A nanobody against Halanaerobium bacterioferritin

The starting design was a 126-residue nanobody set against a helical face of Halanaerobium bacterioferritin and the loops beside it. All structures and outcomes here were computed with a structure prediction model, and real binding may differ.

Target sequence, possibly a single domain: MGKYLLILFSFAGLESLNNFLFKKLESGDKLFVRAIILDAVPKLHEHLTSDVGFLGDKVANDLEESVVEGQHDNAEEYLKELKEKVANMDLELSIKKIDHHHLDNLKKGILEKELDAVFINFSNNKYISDQIKEQEIRDFLEKIKIKQYSFHDGKKDKA

Starting nanobody: QVQLVESGGGSVQAGGSLRLSCAASGNTSNIILWGWFRQAPGKEREGVAALLVRSGITYYADSVKGRFTVSLDNAKNTVYLQMNSLKPEDTALYYCAAIDDYDNIYFSHRSSFDYWGQGTQVTVSA

The two are predicted to dock like this:
């Protein structure tokens, strides 16, 4: 019985990631899924310059809402598809959505669970990856030397 | 990498209409906002219209509201600016531009828009 963790900073490219993941899983395994979600993207407002200002703060606010809403919608779609796929498998599934402010709890859980491997889908979205502090988790995983499989928007990184 | 190419500019008399096109090529899947800008000789570049990709919401400068319409054809990766009731003061070089949410920090620290076309000239005679 294997114990695995899937960390989702991105919900893009998930068909190829799922295909890789499910080739590694066996009957009776446990999969922990931790979806990292946004509550705001204040860096987007800081990035916008005066050349958007002819339209006022409304454009900036609407764009931020679009980024947050899009991430939440993609998360819901992915998690729905994952649950449907697992329903036909003898696999234990534990899903939590985690606010990016609680990454310390994620790190503690990794140490306590005695995981066989970690799967991570990083984001190429500049506003999401900077806001969510992906580098903090990347640095942590390098220190603990756990077996890991990393992706960016569903594309497998080089081993 | 996204390339933007404007077309549809030309000369027209006041009261006339023109439709500008902005054909986008490359990886456009990360574009979140389209914009149209213009620059008249001796003047600073100014925003004209914008379109938010996810919701389809459109925005206009006060000077063009009710006369210009921005639209997007996703199948063709083409943004349009329909310009009606044209005035001599609309004479300018028109640019399309796009905001990409893919990582390009070294290109965008001084501008919100990551990609710009070369422009298409619109000339409106009295």

Residues were numbered sequentially along each chain, without an antibody numbering scheme. The binder's CDR1 touched target L63 through I32. In CDR2, L52, R54 and Y59 lay along the target helix from K58 to D73, with R54 forming a salt bridge to D73, while framework A61 met target F54. CDR3 residues 100 to 103 ran beside target N124 to Y127, residues 111 to 113 sat near target L48, D51 and V52, and D114 paired with target K126. Each step altered the best design so far, called the reference.

Step 1. S112→K was predicted to be a large downgrade to binding. The serine, in CDR3, had rested against target L48 and hydrogen-bonded to D51. With lysine, the model could not place the binder reliably. A positive charge might seem to suit D51, but the site probably lacked room for so long a side chain.

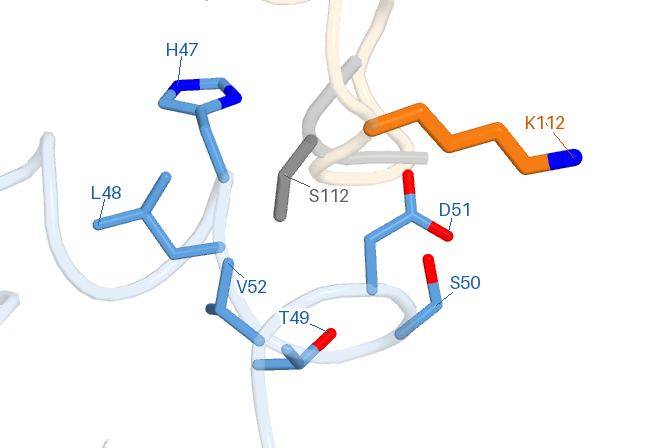
S112→K near target H47, L48 and D51, with the old side chain in gray, the new one in orange and target residues in blue. These views use one predicted model apiece and draw its polar contacts as dashes; a bond that most other predictions lack is treated as absent in the text.

Step 2. Y59→R left the binder's predicted hold far looser than the reference's. This CDR2 tyrosine had lain against target K58 and V59 and hydrogen-bonded to D62, and the variant had no dependable binding position. Arginine can pair with an aspartate, but apparently could not replace a rigid ring with a hydroxyl at its tip.

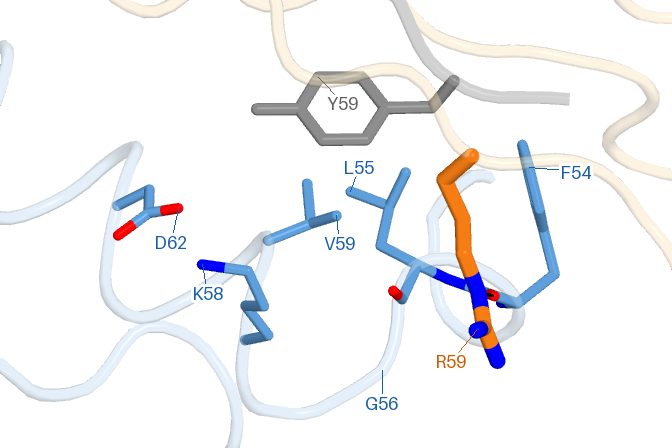
Y59→R beside target K58, V59 and D62.

Step 3. With F107→L, the complex was expected to form more readily, and the variant became the reference. Neither side chain at this CDR3 position made a lasting contact with the target, and binder R54 lost its contact with target G70. The contacts did not explain the gain.

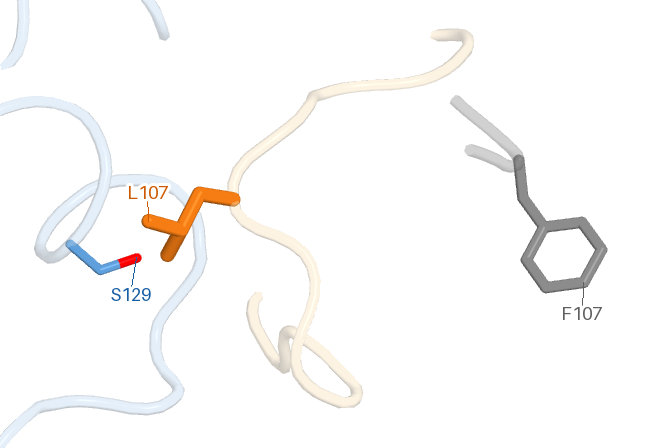
F107→L near target S129, with the old binder laid onto the new pose.

Step 4. For the Y59→K variant, predicted affinity declined sharply. The tyrosine had covered target K58, V59 and D62 while hydrogen-bonding to the last, and lysine gave no credible complex. As with arginine, a flexible positive chain seemed a poor substitute for the ring, perhaps more so next to the target's own K58.

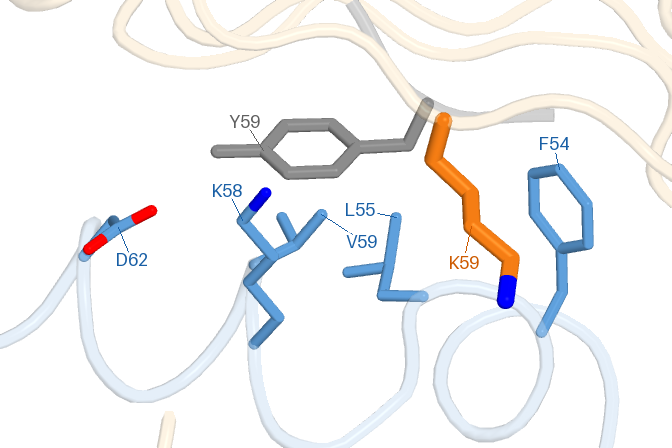
Y59→K beside target K58, V59 and D62.

Step 5. L33→Y, Y59→A, Y102→M and L107→S together amounted to a large downgrade in predicted binding. Binder L33, in CDR1, had touched target V59 and L63, Y59 had bonded to target D62, and Y102 had met target N124, while L107 had no regular partner. The model found no reliable arrangement afterwards. Losing Y59 was a plausible cause, though no change was isolated.

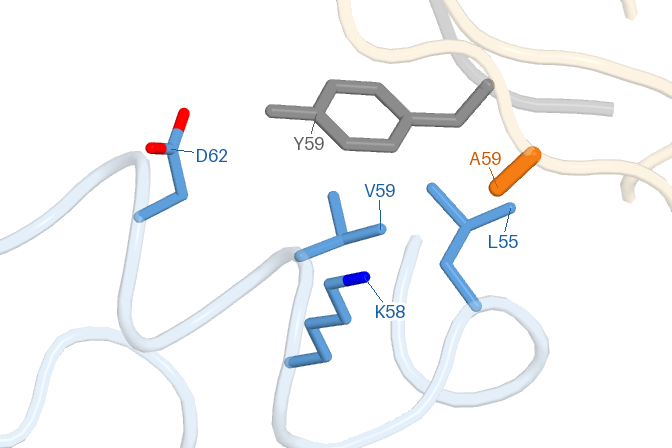
Y59→A beside target K58, V59 and D62.

Step 6. L52→I, N104→G, I105→V and L107→V left the modelled hold tighter, and all four were carried forward. In CDR2, I52 kept the leucine's contacts with target D62 and L63 but not S66. The three CDR3 positions stayed largely clear of the target, with G104 just grazing K126. Binder I32 reached target L44, R54 regained G70, and D101 added a backbone hydrogen bond to N125. Meanwhile binder D103 lost a backbone bond to target N124, and S112 lost a bond to H47. Smaller side chains may have let CDR3 settle differently, but the gain belonged to the set.

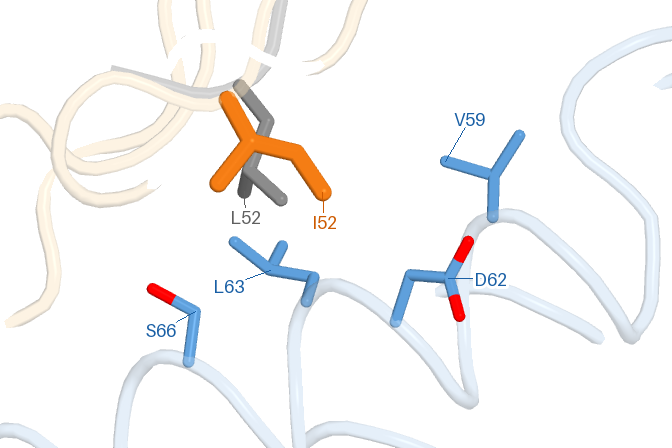
L52→I beside target D62, L63 and S66.

Step 7. With A50→T, the complex was predicted to form less readily. Both side chains at this CDR2 position touched target F54. Further away, binder Y102 lost its hydrogen bond to target D153 and D101 its backbone bond to N125, although D103 regained a bond to N124. The larger, more polar threonine may have fitted less well against the phenylalanine ring and nudged the binder.

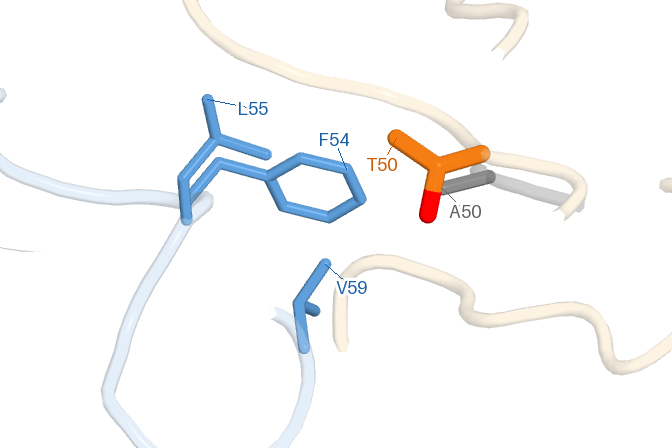
A50→T beside target F54, L55 and V59.

Step 8. For the R110→I variant, computed affinity fell steeply. The CDR3 arginine had only brushed target D51, and isoleucine made no lasting contact, yet the binder shifted on the target. Its Y106 moved onto target L63 and V67, while D100 lost its backbone bond to K126 and D101 its close fit against N125. Arginine may have supported the loop's shape, since its direct contact hardly explained the loss.

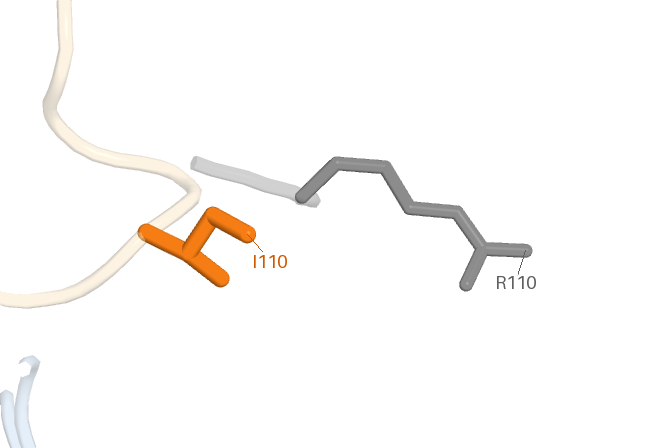
R110→I, with the old binder laid onto the new pose and no target residue close enough to draw.

Step 9. Y102→E, R110→Q, S111→G and S112→G, all in CDR3, were together a predicted downgrade to binding. The tyrosine had lain against target N124, N125 and D153, hydrogen-bonding to D153, whereas glutamate only skimmed N124 and K126. Both serines' backbone bonds to target D51 disappeared, and Q110 stayed clear of the target. A new salt bridge from binder R45 to D51 evidently did not compensate. The loss could not be assigned to one change.

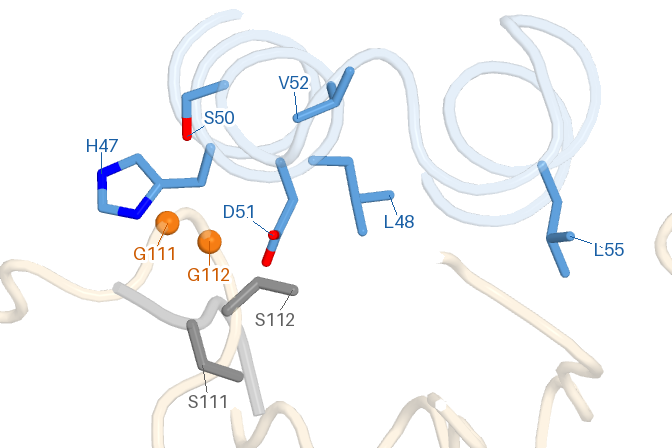
S111→G and S112→G near target H47, L48, S50 and D51.

Step 10. S55→T, Y59→P, D100→N and F113→M left the expected hold much looser. Binder S55 had only grazed target S66, but Y59 had bonded to D62, D100 had made a backbone bond to K126, and F113 had rested against L55. The variant could not be positioned with any certainty. Removing two aromatic side chains from the interface may have been the cause, though the effects were inseparable.

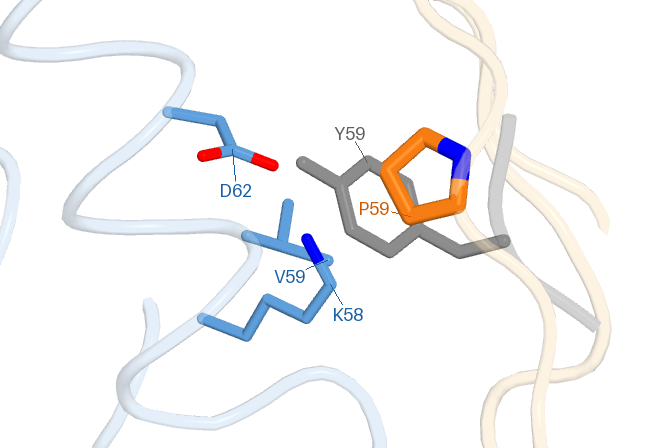
Y59→P beside target K58, V59 and D62.

Step 11. With Y102→L alone, the modelled complex formed less readily. Leucine made only glancing contact with target N124 and K126, giving up the tyrosine's fit against N124, N125 and D153 and its hydrogen bond. Binder D100 gained a salt bridge to target K126, but the balance was still unfavorable. This polar patch seemed to prefer the reach and flat face of tyrosine to a shorter aliphatic group.

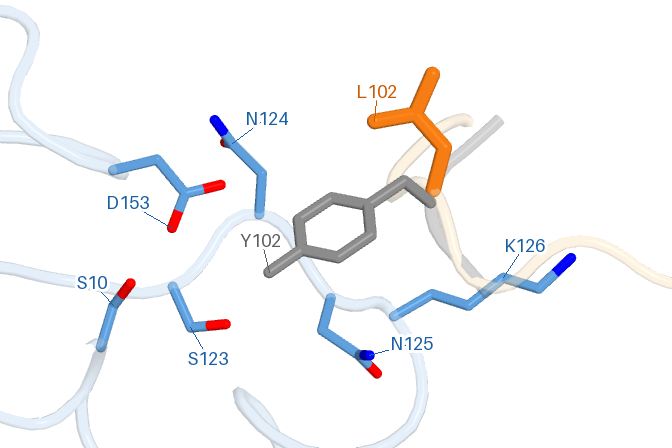
Y102→L near target N124, N125, K126 and D153.

Step 12. For the D101→P variant, predicted affinity improved, and it became the reference. Proline gave up the aspartate's hydrogen bonds to target N125 but still lay against N125 and Y127 and kept the backbone bond with K126. Binder Y106 gained contacts with target K43 and Y127, and L33 with V59, although I32 left L44 and Y102 lost its hydrogen bond to D153. Proline restricts the backbone, and it may have held CDR3 in a shape that suited this target loop.

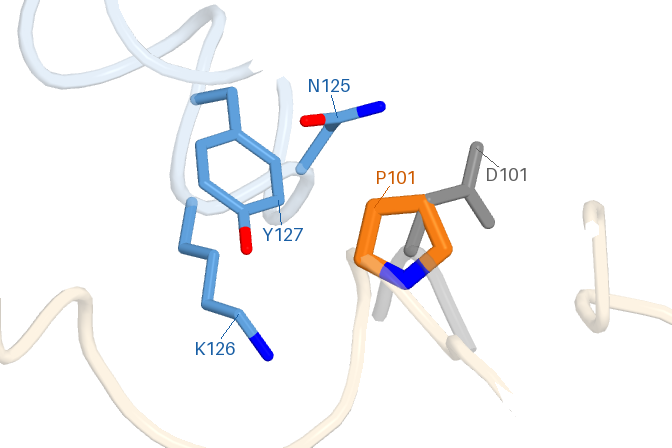
D101→P beside target N125, K126 and Y127.

Step 13. I32→M, Y106→T, V107→D and F113→P made a large downgrade to computed binding. Binder residue 32 moved from target L63 to V67. Y106 had spanned target K43, H47 and Y127, whereas threonine merely grazed K126. The backbone bond from position 107 to target H47 vanished, and P113 lost the phenylalanine's contact with target F54. Binder D100 also lost its bond to K126. With so much disturbed, no single change could be blamed.

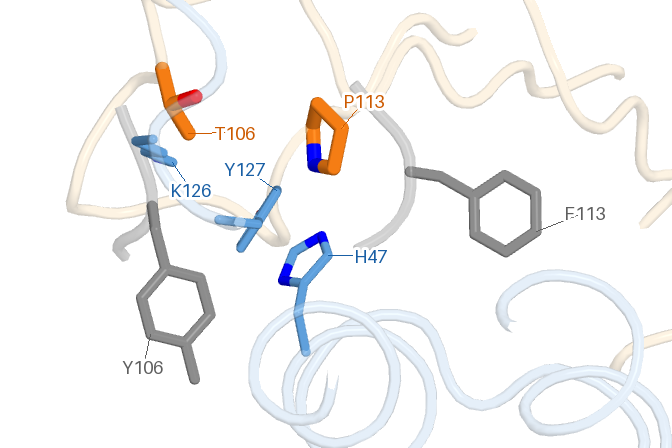
Y106→T and F113→P near target H47, K126 and Y127, with the old binder laid onto the new pose.

Step 14. Y59→M left the predicted hold far looser. Methionine still touched target V59 but lost K58, D62 and the hydrogen bond. Binder I57 picked up a contact with D62, while backbone bonds from D100 to target K126 and V107 to H47 were lost. Since this neutral replacement also fared badly, positive charge alone was unlikely to explain the arginine and lysine results. All three lacked the ring and hydroxyl.

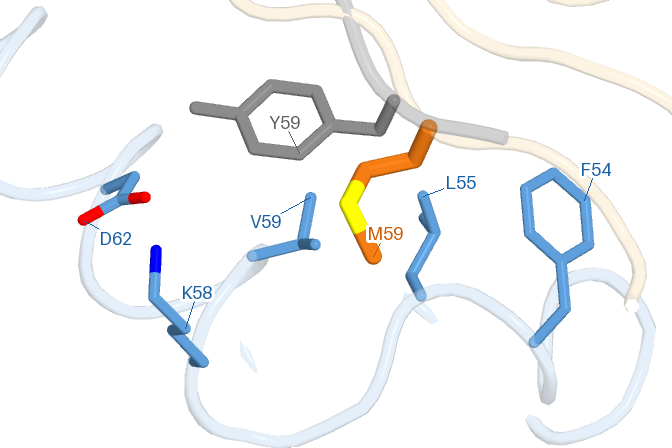
Y59→M beside target K58, V59 and D62.

Step 15. With Y102→E, G104→P, S111→G and S112→G, the complex was expected to form less readily. Glutamate kept a contact with target N124 but brought its negative charge close to D153, a likely source of repulsion. P104 stayed off the target. G111 gained a backbone bond to target D51, G112 lost the serine's bonds to it, and binder V107 and R110 lost theirs to H47. The charge clash was a reasonable suspect but was not tested alone.

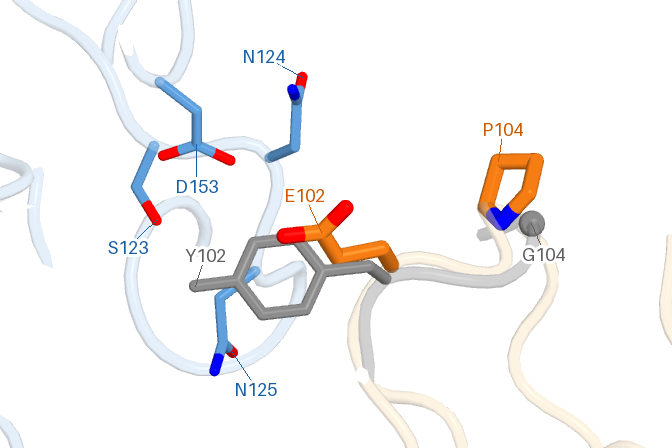
Y102→E and G104→P near target N124, N125 and D153.

Step 16. For the S112→G variant, predicted affinity held about steady, and the reference was kept. Glycine only brushed target H47 and Y127, losing the serine's fit against H47 and L48 and its hydrogen bonds to D51. New contacts from binder Y106 to target E46 and D130, and from I32 to L44, may have compensated. Taken with the lysine result, this suggested that small size mattered more here than the hydroxyl.

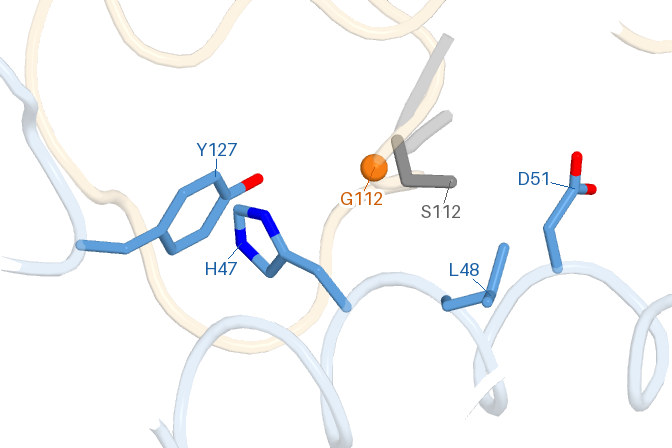
S112→G near target H47, L48, D51 and Y127.

Step 17. F113→R was a severe downgrade to modelled binding. The CDR3 phenylalanine had sat against target F54, and with arginine no trustworthy complex emerged. Although acidic target residues lay nearby, a charged side chain probably suited this hydrophobic contact poorly.

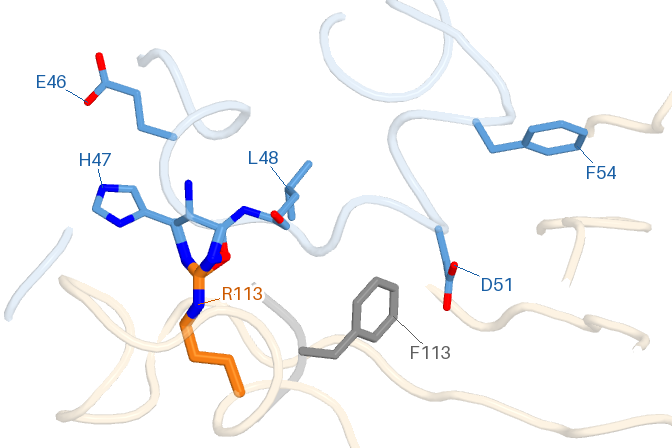
F113→R near target E46, D51 and F54.

Step 18. P101→V left the computed hold looser. Valine kept proline's contacts with target N125 and Y127 and the backbone bond with K126. However, binder Y106 came away from target K43, H47 and Y127, while S112 gained bonds to H47. Because the local contacts were unchanged, proline's advantage over both valine and aspartate probably lay in shaping the loop.

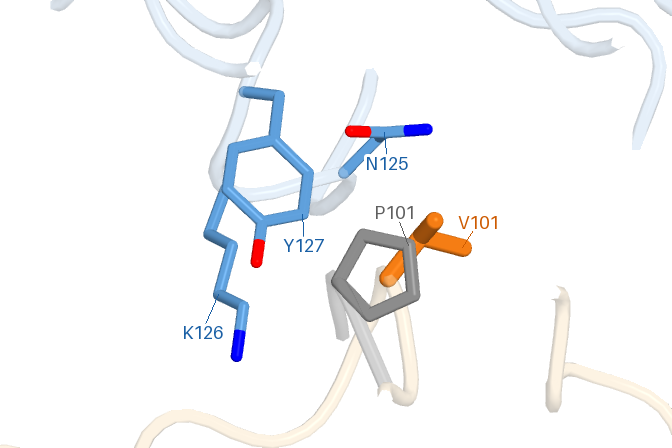
P101→V beside target N125, K126 and Y127.

The best design overall came from step 12 and differed from the start by L52→I, D101→P, N104→G, I105→V and F107→V. It was predicted to bind far better than the starting nanobody, and its interface was modelled with confidence.

Final nanobody: QVQLVESGGGSVQAGGSLRLSCAASGNTSNIILWGWFRQAPGKEREGVAALIVRSGITYYADSVKGRFTVSLDNAKNTVYLQMNSLKPEDTALYYCAAIDPYDGVYVSHRSSFDYWGQGTQVTVSA

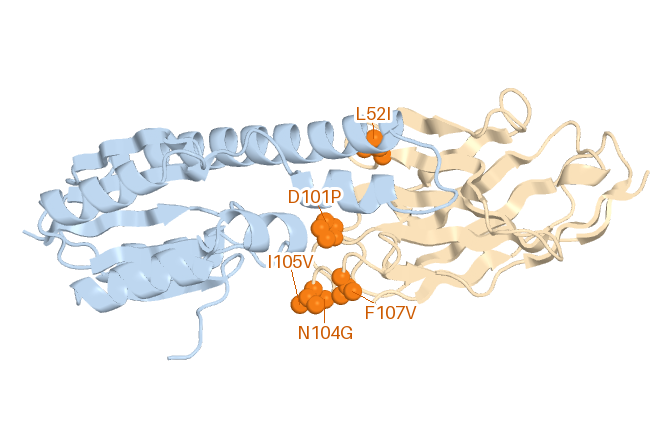
The whole final complex, with the target in pale blue, the binder in pale orange and side chains that differ from the start as orange spheres.

Along the target's K58 to D73 helix, the predictions favored tyrosine at binder position 59, covering K58 and V59 and hydrogen-bonding to D62. Every variant without it fared far worse. Binder I32, L33 and I52 supplied aliphatic contacts around target L63, and R54 paired with D73, though none of these was tested alone. Target F54 was met by binder F37, A50 and F113, where the predictions preferred alanine to threonine at 50 and phenylalanine to arginine at 113.

At the target's N124 to Y127 loop, the predictions favored backbone hydrogen bonds to K126, a rigid proline at binder position 101 and tyrosine at 102. Binder D114 added a salt bridge to K126, and Y106 linked this region to target K43 and H47. Near target H47, L48 and D51, position 112 suited a small residue, either serine or glycine. Arginine was preferred at 110 despite its modest direct contact, as was a side chain smaller than phenylalanine at 107.

The changes to avoid, on these predictions, were replacing the binder's aromatic contacts, putting long positive side chains at 59, 112 or 113, placing isoleucine at 110 and, less certainly, bringing an acid close to target D153.